# Fitting a nanobody to the antidote epsilon protein

A lone histidine stood out in the largely helical binding site on the antidote epsilon protein of Gardnerella vaginalis, offering a ring suited to both packing and hydrogen bonding. Small and nonpolar residues lay beside it, while much of the remaining site was polar or charged.

Target sequence: MFGLFNSFRKSSSGNTLSSLDNYRLTLGIELFKERGAAVLGRLHRYQKKRNISIDDDSNPSIQASNKLSDLVNTKVYCISSFDELKKFNQQLDNVEKSFLKS

Starting nanobody sequence: QVQLQESGGGLVQAGGSLRLSCAASGSSSYPYNMGWYRQAPGKQREFVAISYGRRIKYAGSVKGRFTISRDNAKNTVYLQMNSLEPEDTAVYYCNVLYDAKQYWGQGTQVTVSA

The predicted pose of the binder on its target:
Amino acid sequence: MFGLFNSFRKSSSGNTLSSLDNYRLTLGIELFKERGAAVLGRLHRYQKKRNISIDDDSNPSIQASNKLSDLVNTKVYCISSFDELKKFNQQLDNVEKSFLKS
Amino acid sequence: QVQLQESGGGLVQAGGSLRLSCAASGSSSYPYNMGWYRQAPGKQREFVAISYGRRIKYAGSVKGRFTISRDNAKNTVYLQMNSLEPEDTAVYYCNVLYDAKQYWGQGTQVTVSA
């Protein structure tokens, strides 16, 4: 909720059609951040249960959590299209399928 | 119910230093991800630094000048800001991921004068 104001993108003209699409994209980005945090939390529990060292860069689950941390905390601020948002959500789906089934 | 309490902001001359702190309360376990973001007037919020596990990432504009650290026993994250420039002027926000949920502080003002 707090981040919606700060995620707003403004078109060069500021017209109403561009403003509506910006609102929709902003909400989708906030939902992605919320879901991404949840997936990361589950992945961290997965690693802890299995005594996987967070420094084990060769472990696929560590590679996944590093990638997701980058998406959720840094790259998310560069999303400028619904297609990019869809690809980011697909990354979350892939992690869930690979590590978090059950 | 995690609550974040930020401190350490203020006014400093260019070239100076500040240390920000953000204490998380409301649980006995430490957050997985802790980080700092900032928002200057008229600009979008931007990433500054994050710690997750033993990994640390910085925005390019602050690398070499800012250092994130944390004290897991106190559930506190710090941002040491050295060689401050006027372009670093912003409200600084801490963010933590705790038990699969993100939390934000209310922000602390940092002002760097020429």
């Amino acid at each position: 909720m707090f981040g919606l104001f700060n995620s707003f993108r403004k078109s060069s003209s500021g017209n109403t059609l561009s403003s509506l699409d910006n609102y929709r994209l902003t909400l989708g980005i906030e939902l992605f951040k919320e879901r991404g945090a949840a997936v990361l939390g589950r992945l961290h529990r997965y690693q802890k249960k299995r005594n996987i060292s967070i420094d084990d860069d060769s472990n696929p689950s560590i590679q996944a959590s590093n990638k997701l941390s980058d998406l959720v905390n840094t790259k998310v601020y560069c999303i400028s299209s619904f297609d990019e948002l869809k690809k980011f959500n697909q990354q979350l789906d892939n992690v869930e399928k690979s590590f978090l089934k059950s | 119910q995690v609550q974040l309490q930020e401190s350490g902001g203020g006014l400093v001359q260019a070239g100076g230093s500040l240390r920000l702190s953000c204490a998380a309360s409301g649980s006995s376990s430490y957050p997985y991800n802790m980080g700092w973001y900032r928002q200057a007037p008229g600009k979008q919020r931007e990433f500054v630094a994050i710690s997750y596990g033993r990994r640390i990432k910085y925005a390019g504009s602050v690398k070499g000048r800012f250092t994130i650290s944390r004290d897991n026993a106190k559930n506190t994250v710090y941002l040491q800001m050295n060689s401050l420039e006027p372009e670093d002027t912003a409200v600084y926000y801490c963010n933590v991921l705790y038990d699969a949920k993100q939390y934000w502080g209310q922000g602390t003002q940092v002002t760097v004068s020429a």

All structures, and all judgments of whether binding rose, fell or held, were computed rather than measured. Residues are numbered sequentially along each chain, without an antibody scheme. Every mutation was made in the binder, starting from the best design so far, called the template. The binder met the target through its framework and its variable loops, CDR1, CDR2 and CDR3.

## CDR2 and the polar face

The first design carried Ile50→Ser + Tyr52→Ile + Lys57→Asn. In the template, Ile50 lay against target Asn73, Tyr52 rested on target Asn66, and Lys57 formed a salt bridge with target Asp70. Compared with the template, the design was predicted to reduce affinity greatly. It could not be placed reliably on the target, so the loss could not be traced to any particular contact.

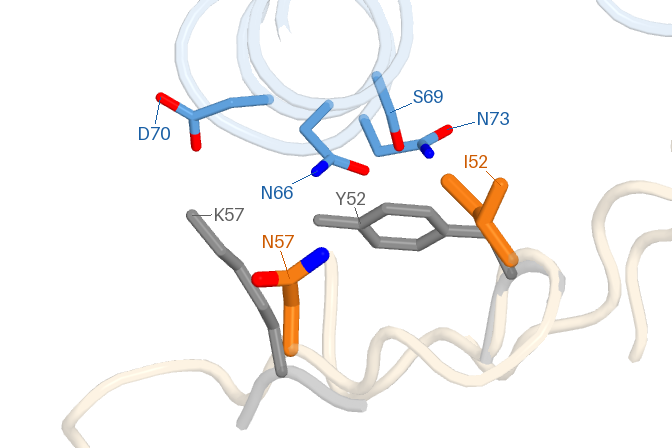
Tyr52→Ile + Lys57→Asn, with old side chains in gray, new ones in orange, and target Asn66, Ser69, Asp70 and Asn73 in blue. Only one of the repeated predictions is pictured each time, with dashes for its possible hydrogen bonds; a bond that most other predictions lack is treated as absent in the text.

Ile50→Ser + Tyr52→Glu + Gly53→Trp again replaced the residues against target Asn73 and Asn66, along with a glycine that grazed target Ile54. Predicted binding of this mutant was sharply diminished, and no dependable complex emerged. Lost packing, an acid near target Asp70 or the bulk of tryptophan could each have contributed.

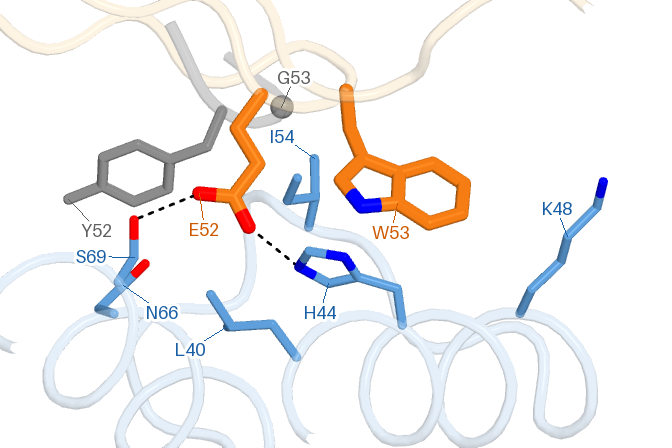
Tyr52→Glu + Gly53→Trp beside target Leu40, His44, Lys48, Ile54, Asn66 and Ser69.

Arg55→Ile + Lys57→His + Leu97→Met changed an arginine hydrogen-bonded to target Asn66, the lysine paired with target Asp70, and a CDR3 leucine against target Ala37. In the computational screen, the combination was predicted to weaken binding severely. Its position on the target was uncertain, leaving the cause open, and the starting nanobody remained the template.

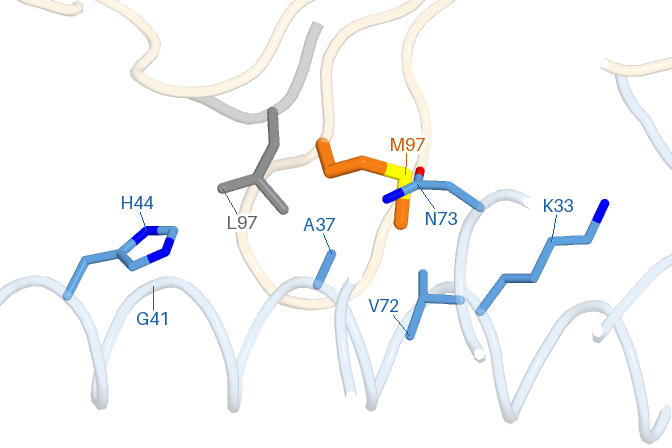
Leu97→Met, laid onto the template's pose, among target Lys33, Ala37, Gly41, His44, Val72 and Asn73.

## The loops around target Ala37, His44 and Asn66

Gln102→Phe replaced a CDR3 glutamine that rested on target Ala37. In this binder, the mutation was predicted to boost binding, and the design became the template. Phe102 kept the alanine contact and reached target Val72 and Asn73. Elsewhere, binder Asn33 gained a hydrogen bond to target Ser69, and binder Tyr37 settled against target Asn73. A nonpolar side chain probably suited the alanine and valine better than an amide, whose polar atoms are costly to bury.

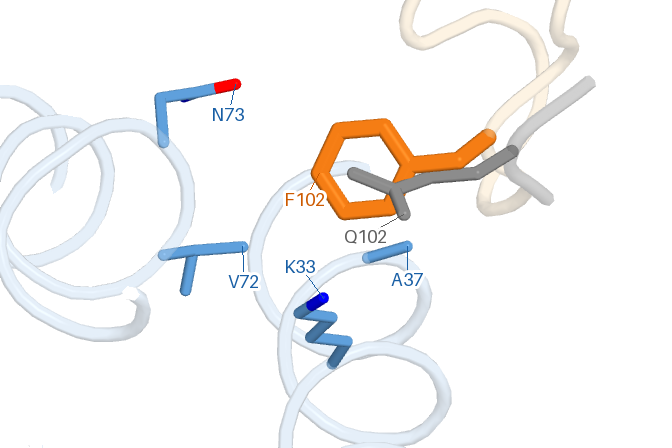
Gln102→Phe with target Lys33, Ala37, Val72 and Asn73.

Arg55→Thr + Phe102→Glu altered that phenylalanine and an arginine that now touched target Asn66 and paired with target Asp57. Relative to the template, affinity was predicted to fall steeply. Thr55 only brushed Asn66, while Glu102 left the patch and made marginal contact with target Met1. A carboxylate was probably a poor match for the nonpolar surface, although this design did not separate the mutations.

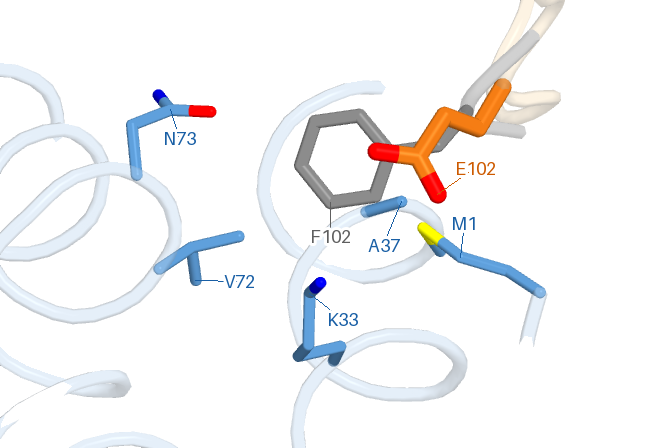
Phe102→Glu with target Met1, Lys33, Ala37, Val72 and Asn73.

Tyr32→Ser + Arg54→Glu replaced a CDR1 ring lying against target His44 and Ile54 and an arginine salt-bridged to target Asp55. The mutant's computed binding was greatly diminished, with no trustworthy placement. Removing the ring and setting an acid opposite an aspartate were both plausible causes.

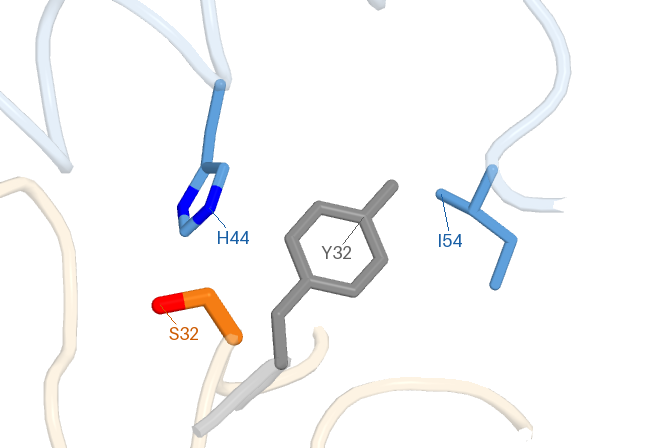
Tyr32→Ser, laid onto the template's pose, beside target His44 and Ile54.

Tyr52→Phe removed the hydroxyl from a ring that contacted target Asn66 and Ser69. The screen predicted essentially unchanged binding, and the template kept its tyrosine. Phe52 held those contacts and also touched target Asp70, suggesting that the ring mattered more than its hydroxyl.

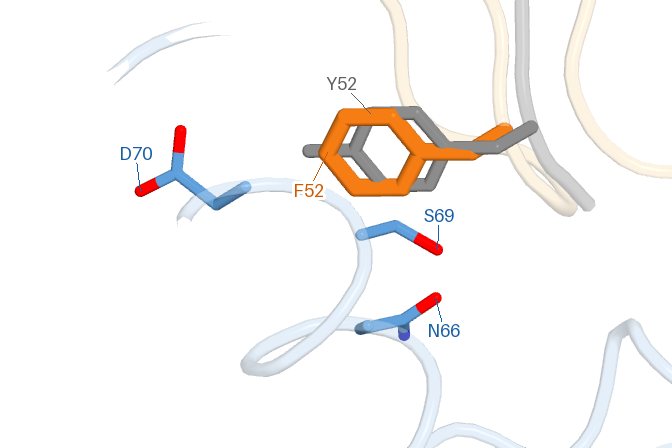
Tyr52→Phe beside target Asn66, Ser69 and Asp70.

## CDR3 and the helix bearing target Arg45

Arg54→His + Lys57→Thr + Ala100→Tyr changed the salt-bridge partners of target Asp55 and Asp70, plus an alanine against target Ala38. In this binder, the set was expected to reduce binding. His54 hydrogen-bonded to target Asp55 and Asp57, and Tyr100 lay along target Ala38, Gly41 and Arg42 while hydrogen-bonding to Arg45. Binder Gln44 also met target Arg9, but Thr57 had no lasting contact. The new interactions may not have repaid the lost salt bridges, or tyrosine may have been too bulky beside the helix.

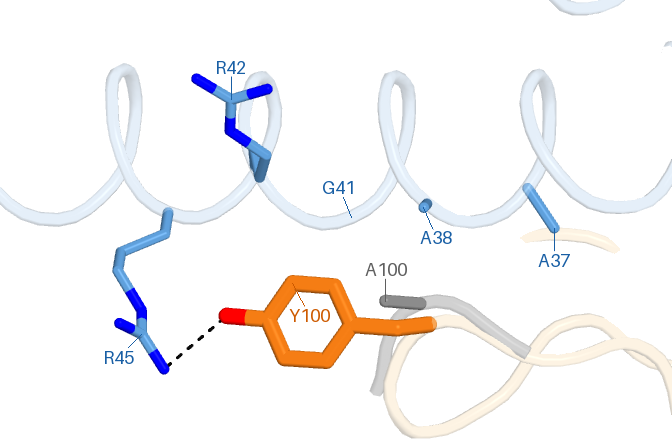
Ala100→Tyr with target Ala37, Ala38, Gly41, Arg42 and Arg45.

Leu97→Trp enlarged a side chain that sat against target Ala37 and Leu40. Compared with the template, it was predicted to reduce affinity drastically. No reliable complex was obtained, perhaps because the rigid indole did not fit the space that leucine occupied.

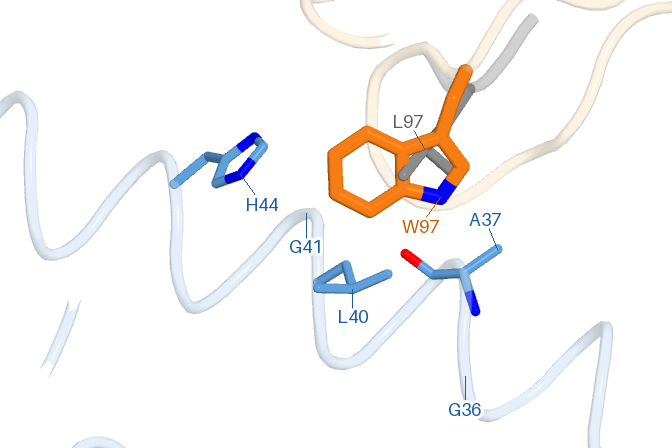
Leu97→Trp with target Gly36, Ala37, Leu40, Gly41 and His44.

Arg54→Phe + Leu97→Phe + Asp99→Glu changed the same leucine and the residues salt-bridged to target Asp55 and Arg45. Modelled binding of the mutant was much diminished. Phe54 still touched Asp55 but could not pair with its charge, Phe97 extended its packing to target Gly41 and His44, and Glu99 made no persistent contact. Lost charge pairing or crowding at position 97 could have explained the result. Notably, keeping an acid at position 99 did not guarantee keeping its salt bridge.

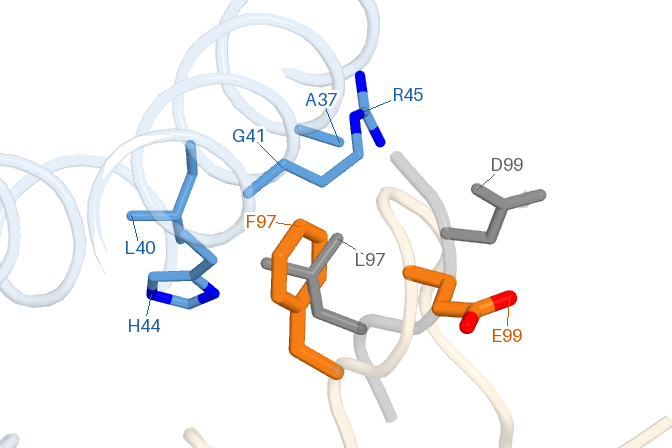
Leu97→Phe + Asp99→Glu with target Ala37, Leu40, Gly41, His44 and Arg45.

Lys101→Pro replaced a CDR3 residue that only skimmed target Ala37. In the screen, it was predicted to weaken binding greatly. Pro101 had no stable contact, while in the binder's framework Phe47 gained packing against target Tyr77 and Tyr37 lost its packing against target Asn73. These shifts hardly explained so large an effect. Proline restricts the backbone and lacks an amide hydrogen, so it may have distorted the loop.

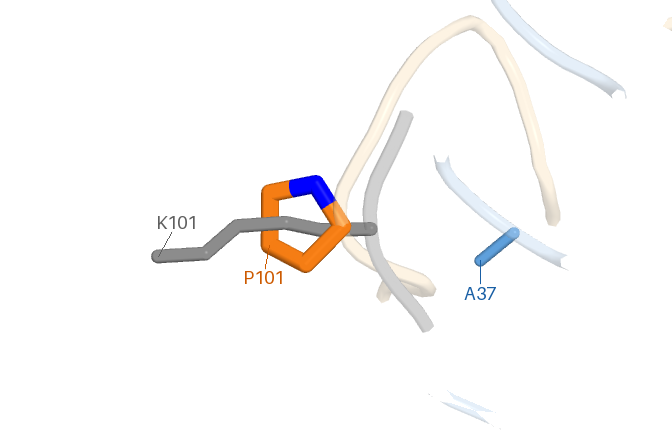
Lys101→Pro near target Ala37.

## CDR1 and the edges of the interface

Tyr32→Phe + Ala100→Gly altered the ring against target His44 and Ile54 and the alanine against target Ala38. In this binder, the pair was predicted to boost binding, and both mutations entered the template. Phe32 retained the ring's contacts, Gly100 lightly touched target Ala37, Ala38 and Gly41, and binder Tyr37 lost its packing against target Asn73. The contacts gave no clear explanation. A less polar ring or a loop freer to approach the helix might have helped, but neither mutation was tested alone.

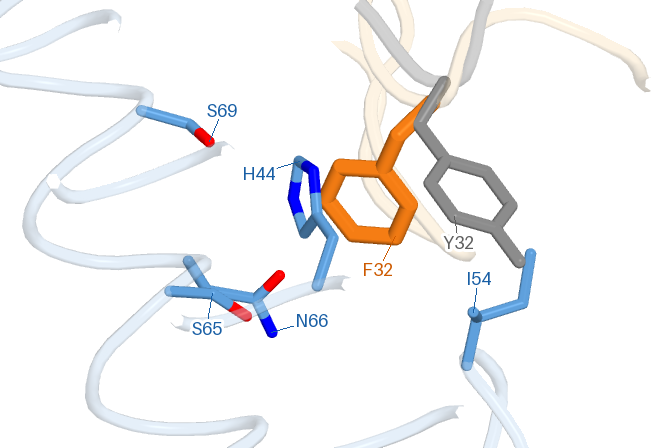
Tyr32→Phe with target His44, Ile54, Ser65, Asn66 and Ser69.

Asn33→Tyr + Gly53→Tyr + Lys57→Tyr replaced an asparagine hydrogen-bonded to target Ser69, a glycine grazing target Ile54 and Asp55, and the lysine paired with target Asp70. Affinity was predicted to drop far below the template's, and the binder found no convincing orientation. The rings may have crowded the interface while removing its polar pairings.

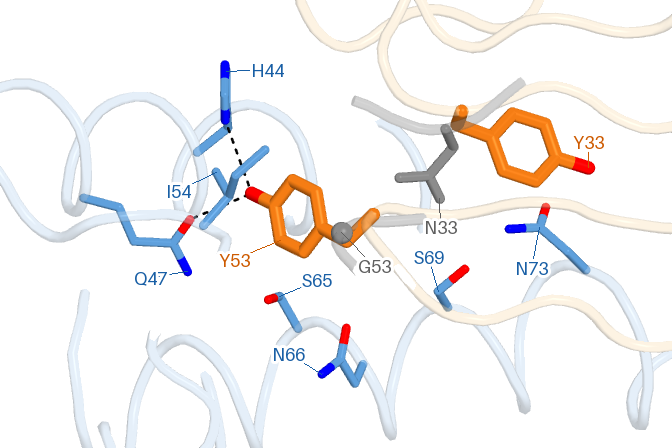
Asn33→Tyr + Gly53→Tyr with target His44, Gln47, Ile54, Ser65, Asn66, Ser69 and Asn73.

Gly100→Asn added a side chain where glycine had skirted target Ala37, Ala38 and Gly41. The mutant's predicted binding was diminished, even though Asn100 formed a hydrogen bond to target Arg45. Tyrosine had made such a bond in another unfavorable design, suggesting that small size or backbone freedom was worth more here.

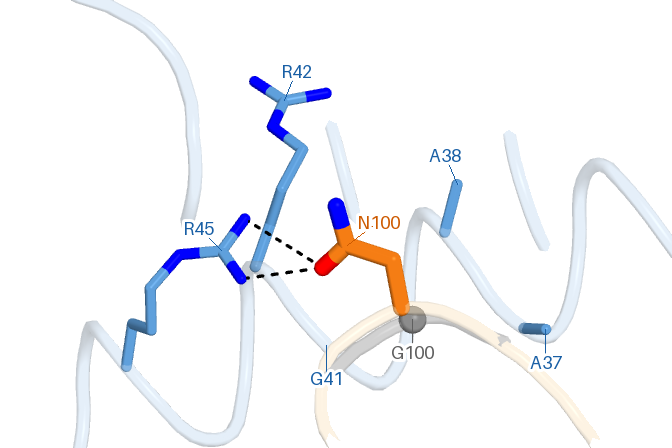
Gly100→Asn with target Ala37, Ala38, Gly41, Arg42 and Arg45.

Ser28→Asp + Arg55→Thr + Phe102→Leu changed a CDR1 serine with no regular contact, the arginine paired with target Asp57, and the ring against target Ala37 and Val72. The screen predicted stronger binding, and the design became the template. Asp28 likewise made no regular contact, Thr55 brushed target Asn66, and Leu102 lay against target Lys33 and Ala37. Binder Tyr37 regained its packing against target Asn73. No single mutation could be credited, but the tolerance of Thr55 here suggested that glutamate had been the main liability in Arg55→Thr + Phe102→Glu.

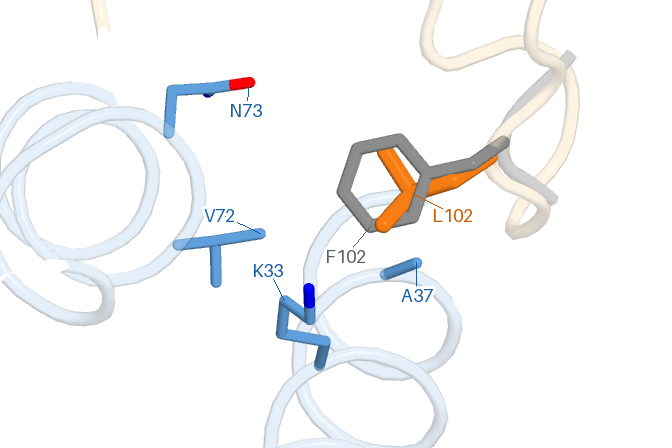
Phe102→Leu with target Lys33, Ala37, Val72 and Asn73.

## The surfaces around target Asn66 and Leu40

Tyr52→Asn exchanged the ring against target Asn66 and Ser69 for a small amide. In this binder, the mutation was predicted to reduce binding severely, and the complex could not be modelled with confidence. Together with the neutral phenylalanine substitution, this implied that position 52 needed a broad aromatic surface, even though its partners were polar.

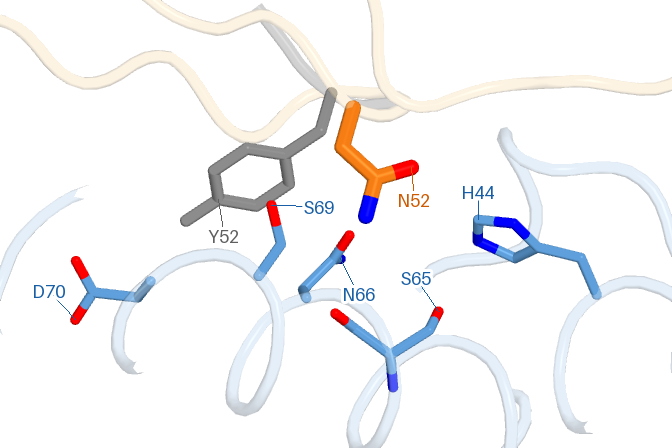
Tyr52→Asn with target His44, Ser65, Asn66, Ser69 and Asp70.

Tyr52→Thr + Thr55→Ser replaced the same ring and the threonine at the fringe of target Asn66. Compared with the template, the pair was predicted to lower affinity greatly, again without a reliable placement. Loss of the ring was the likelier cause, given how little Thr55 had touched.

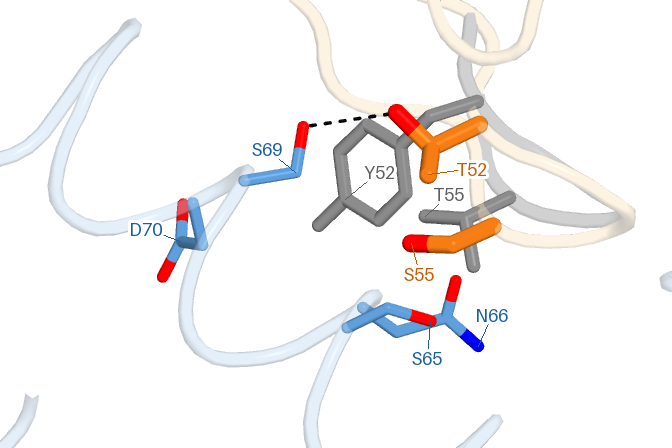
Tyr52→Thr + Thr55→Ser with target Ser65, Asn66, Ser69 and Asp70.

Asn33→Ser + Arg54→Lys + Thr55→Leu changed the hydrogen-bond partner of target Ser69, an arginine resting on target Asp55, and the threonine near target Asn66. Computed binding of this mutant was sharply diminished. Ser33 lost the hydrogen bond and only grazed target Asn73, Lys54 stayed against Asp55 and paired with target Asp57, and Leu55 scarcely reached Asn66. Binder Tyr52 acquired packing against target His44 and Ser65 and a hydrogen bond to the histidine. The missing Ser69 bond or a shift in the interface may have outweighed these additions.

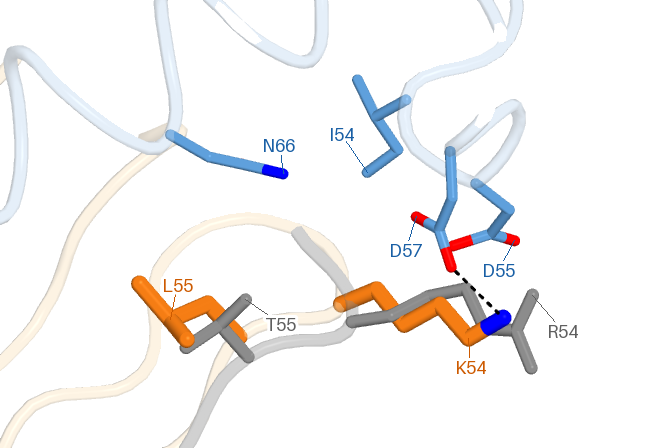
Arg54→Lys + Thr55→Leu with target Ile54, Asp55, Asp57 and Asn66.

Leu97→Trp was then made in the current template, where the leucine still lay against target Ala37 and Leu40. The screen predicted far weaker binding and gave no dependable complex. Smaller residues at binder positions 100 and 102 had apparently not made room for the indole.

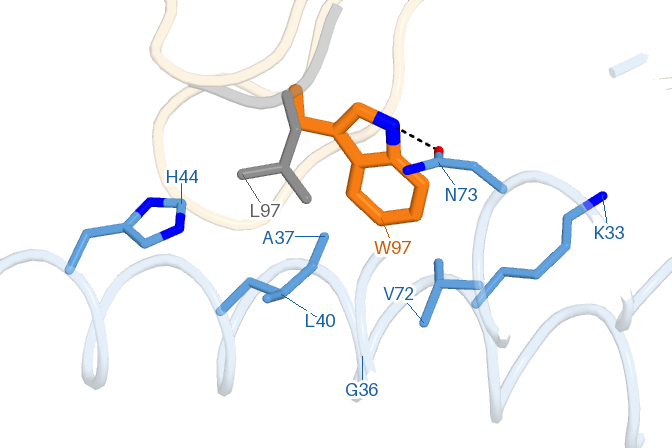
Leu97→Trp with target Lys33, Gly36, Ala37, Leu40, His44, Val72 and Asn73.

## The whole interface

The best design carried Ser28→Asp + Tyr32→Phe + Arg55→Thr + Ala100→Gly + Gln102→Leu. It was predicted to bind far better than the starting nanobody, and its interface was modelled with confidence.

Final sequence: QVQLQESGGGLVQAGGSLRLSCAASGSDSYPFNMGWYRQAPGKQREFVAISYGRTIKYAGSVKGRFTISRDNAKNTVYLQMNSLEPEDTAVYYCNVLYDGKLYWGQGTQVTVSA

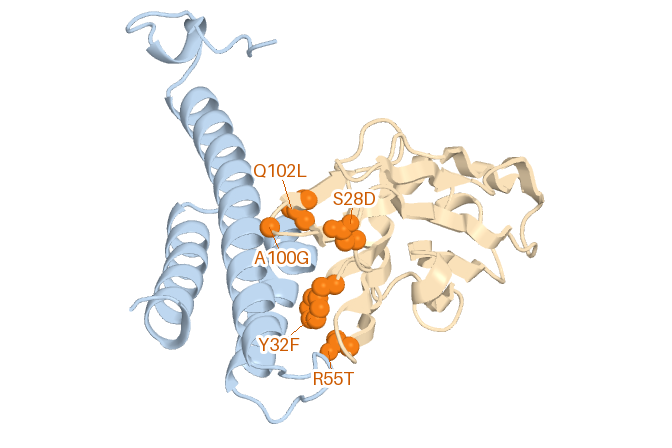
The final complex, with the target in pale blue, the binder in pale orange, and side chains that differ from the start as orange spheres.

Along the target helix bearing His44, the predictions favored nonpolar side chains of fitting size. Binder Phe32 lay against target His44 and Ile54, Leu97 against target Ala37 and Leu40, and Leu102 against target Lys33 and Ala37, with phenylalanine also serving at position 102. A small residue suited binder position 100, where glycine finally made a backbone-to-backbone hydrogen bond with target Ala38, next to the salt bridge from binder Asp99 to target Arg45.

On the polar face, the favored designs kept an aromatic ring at binder position 52 over target Asn66 and Ser69. They also retained binder Asn33 for target Ser69, Arg54 for target Asp55 and Lys57 for target Asp70, although these were only ever mutated alongside other residues. Binder Tyr37, Phe47 and Ile50 covered target Asn73, Thr74 and Tyr77, but their individual contributions were untested.

The predictions argued against tryptophan at binder position 97, asparagine at 100, proline at 101, loss of the ring at 52 and, less directly, an acid at 102. Extra contacts alone were a poor guide. What they favored overall was a binder that covered the surface around target Ala37 with nonpolar side chains, without crowding it, and kept partners for target Arg45, Ser69 and Asp70.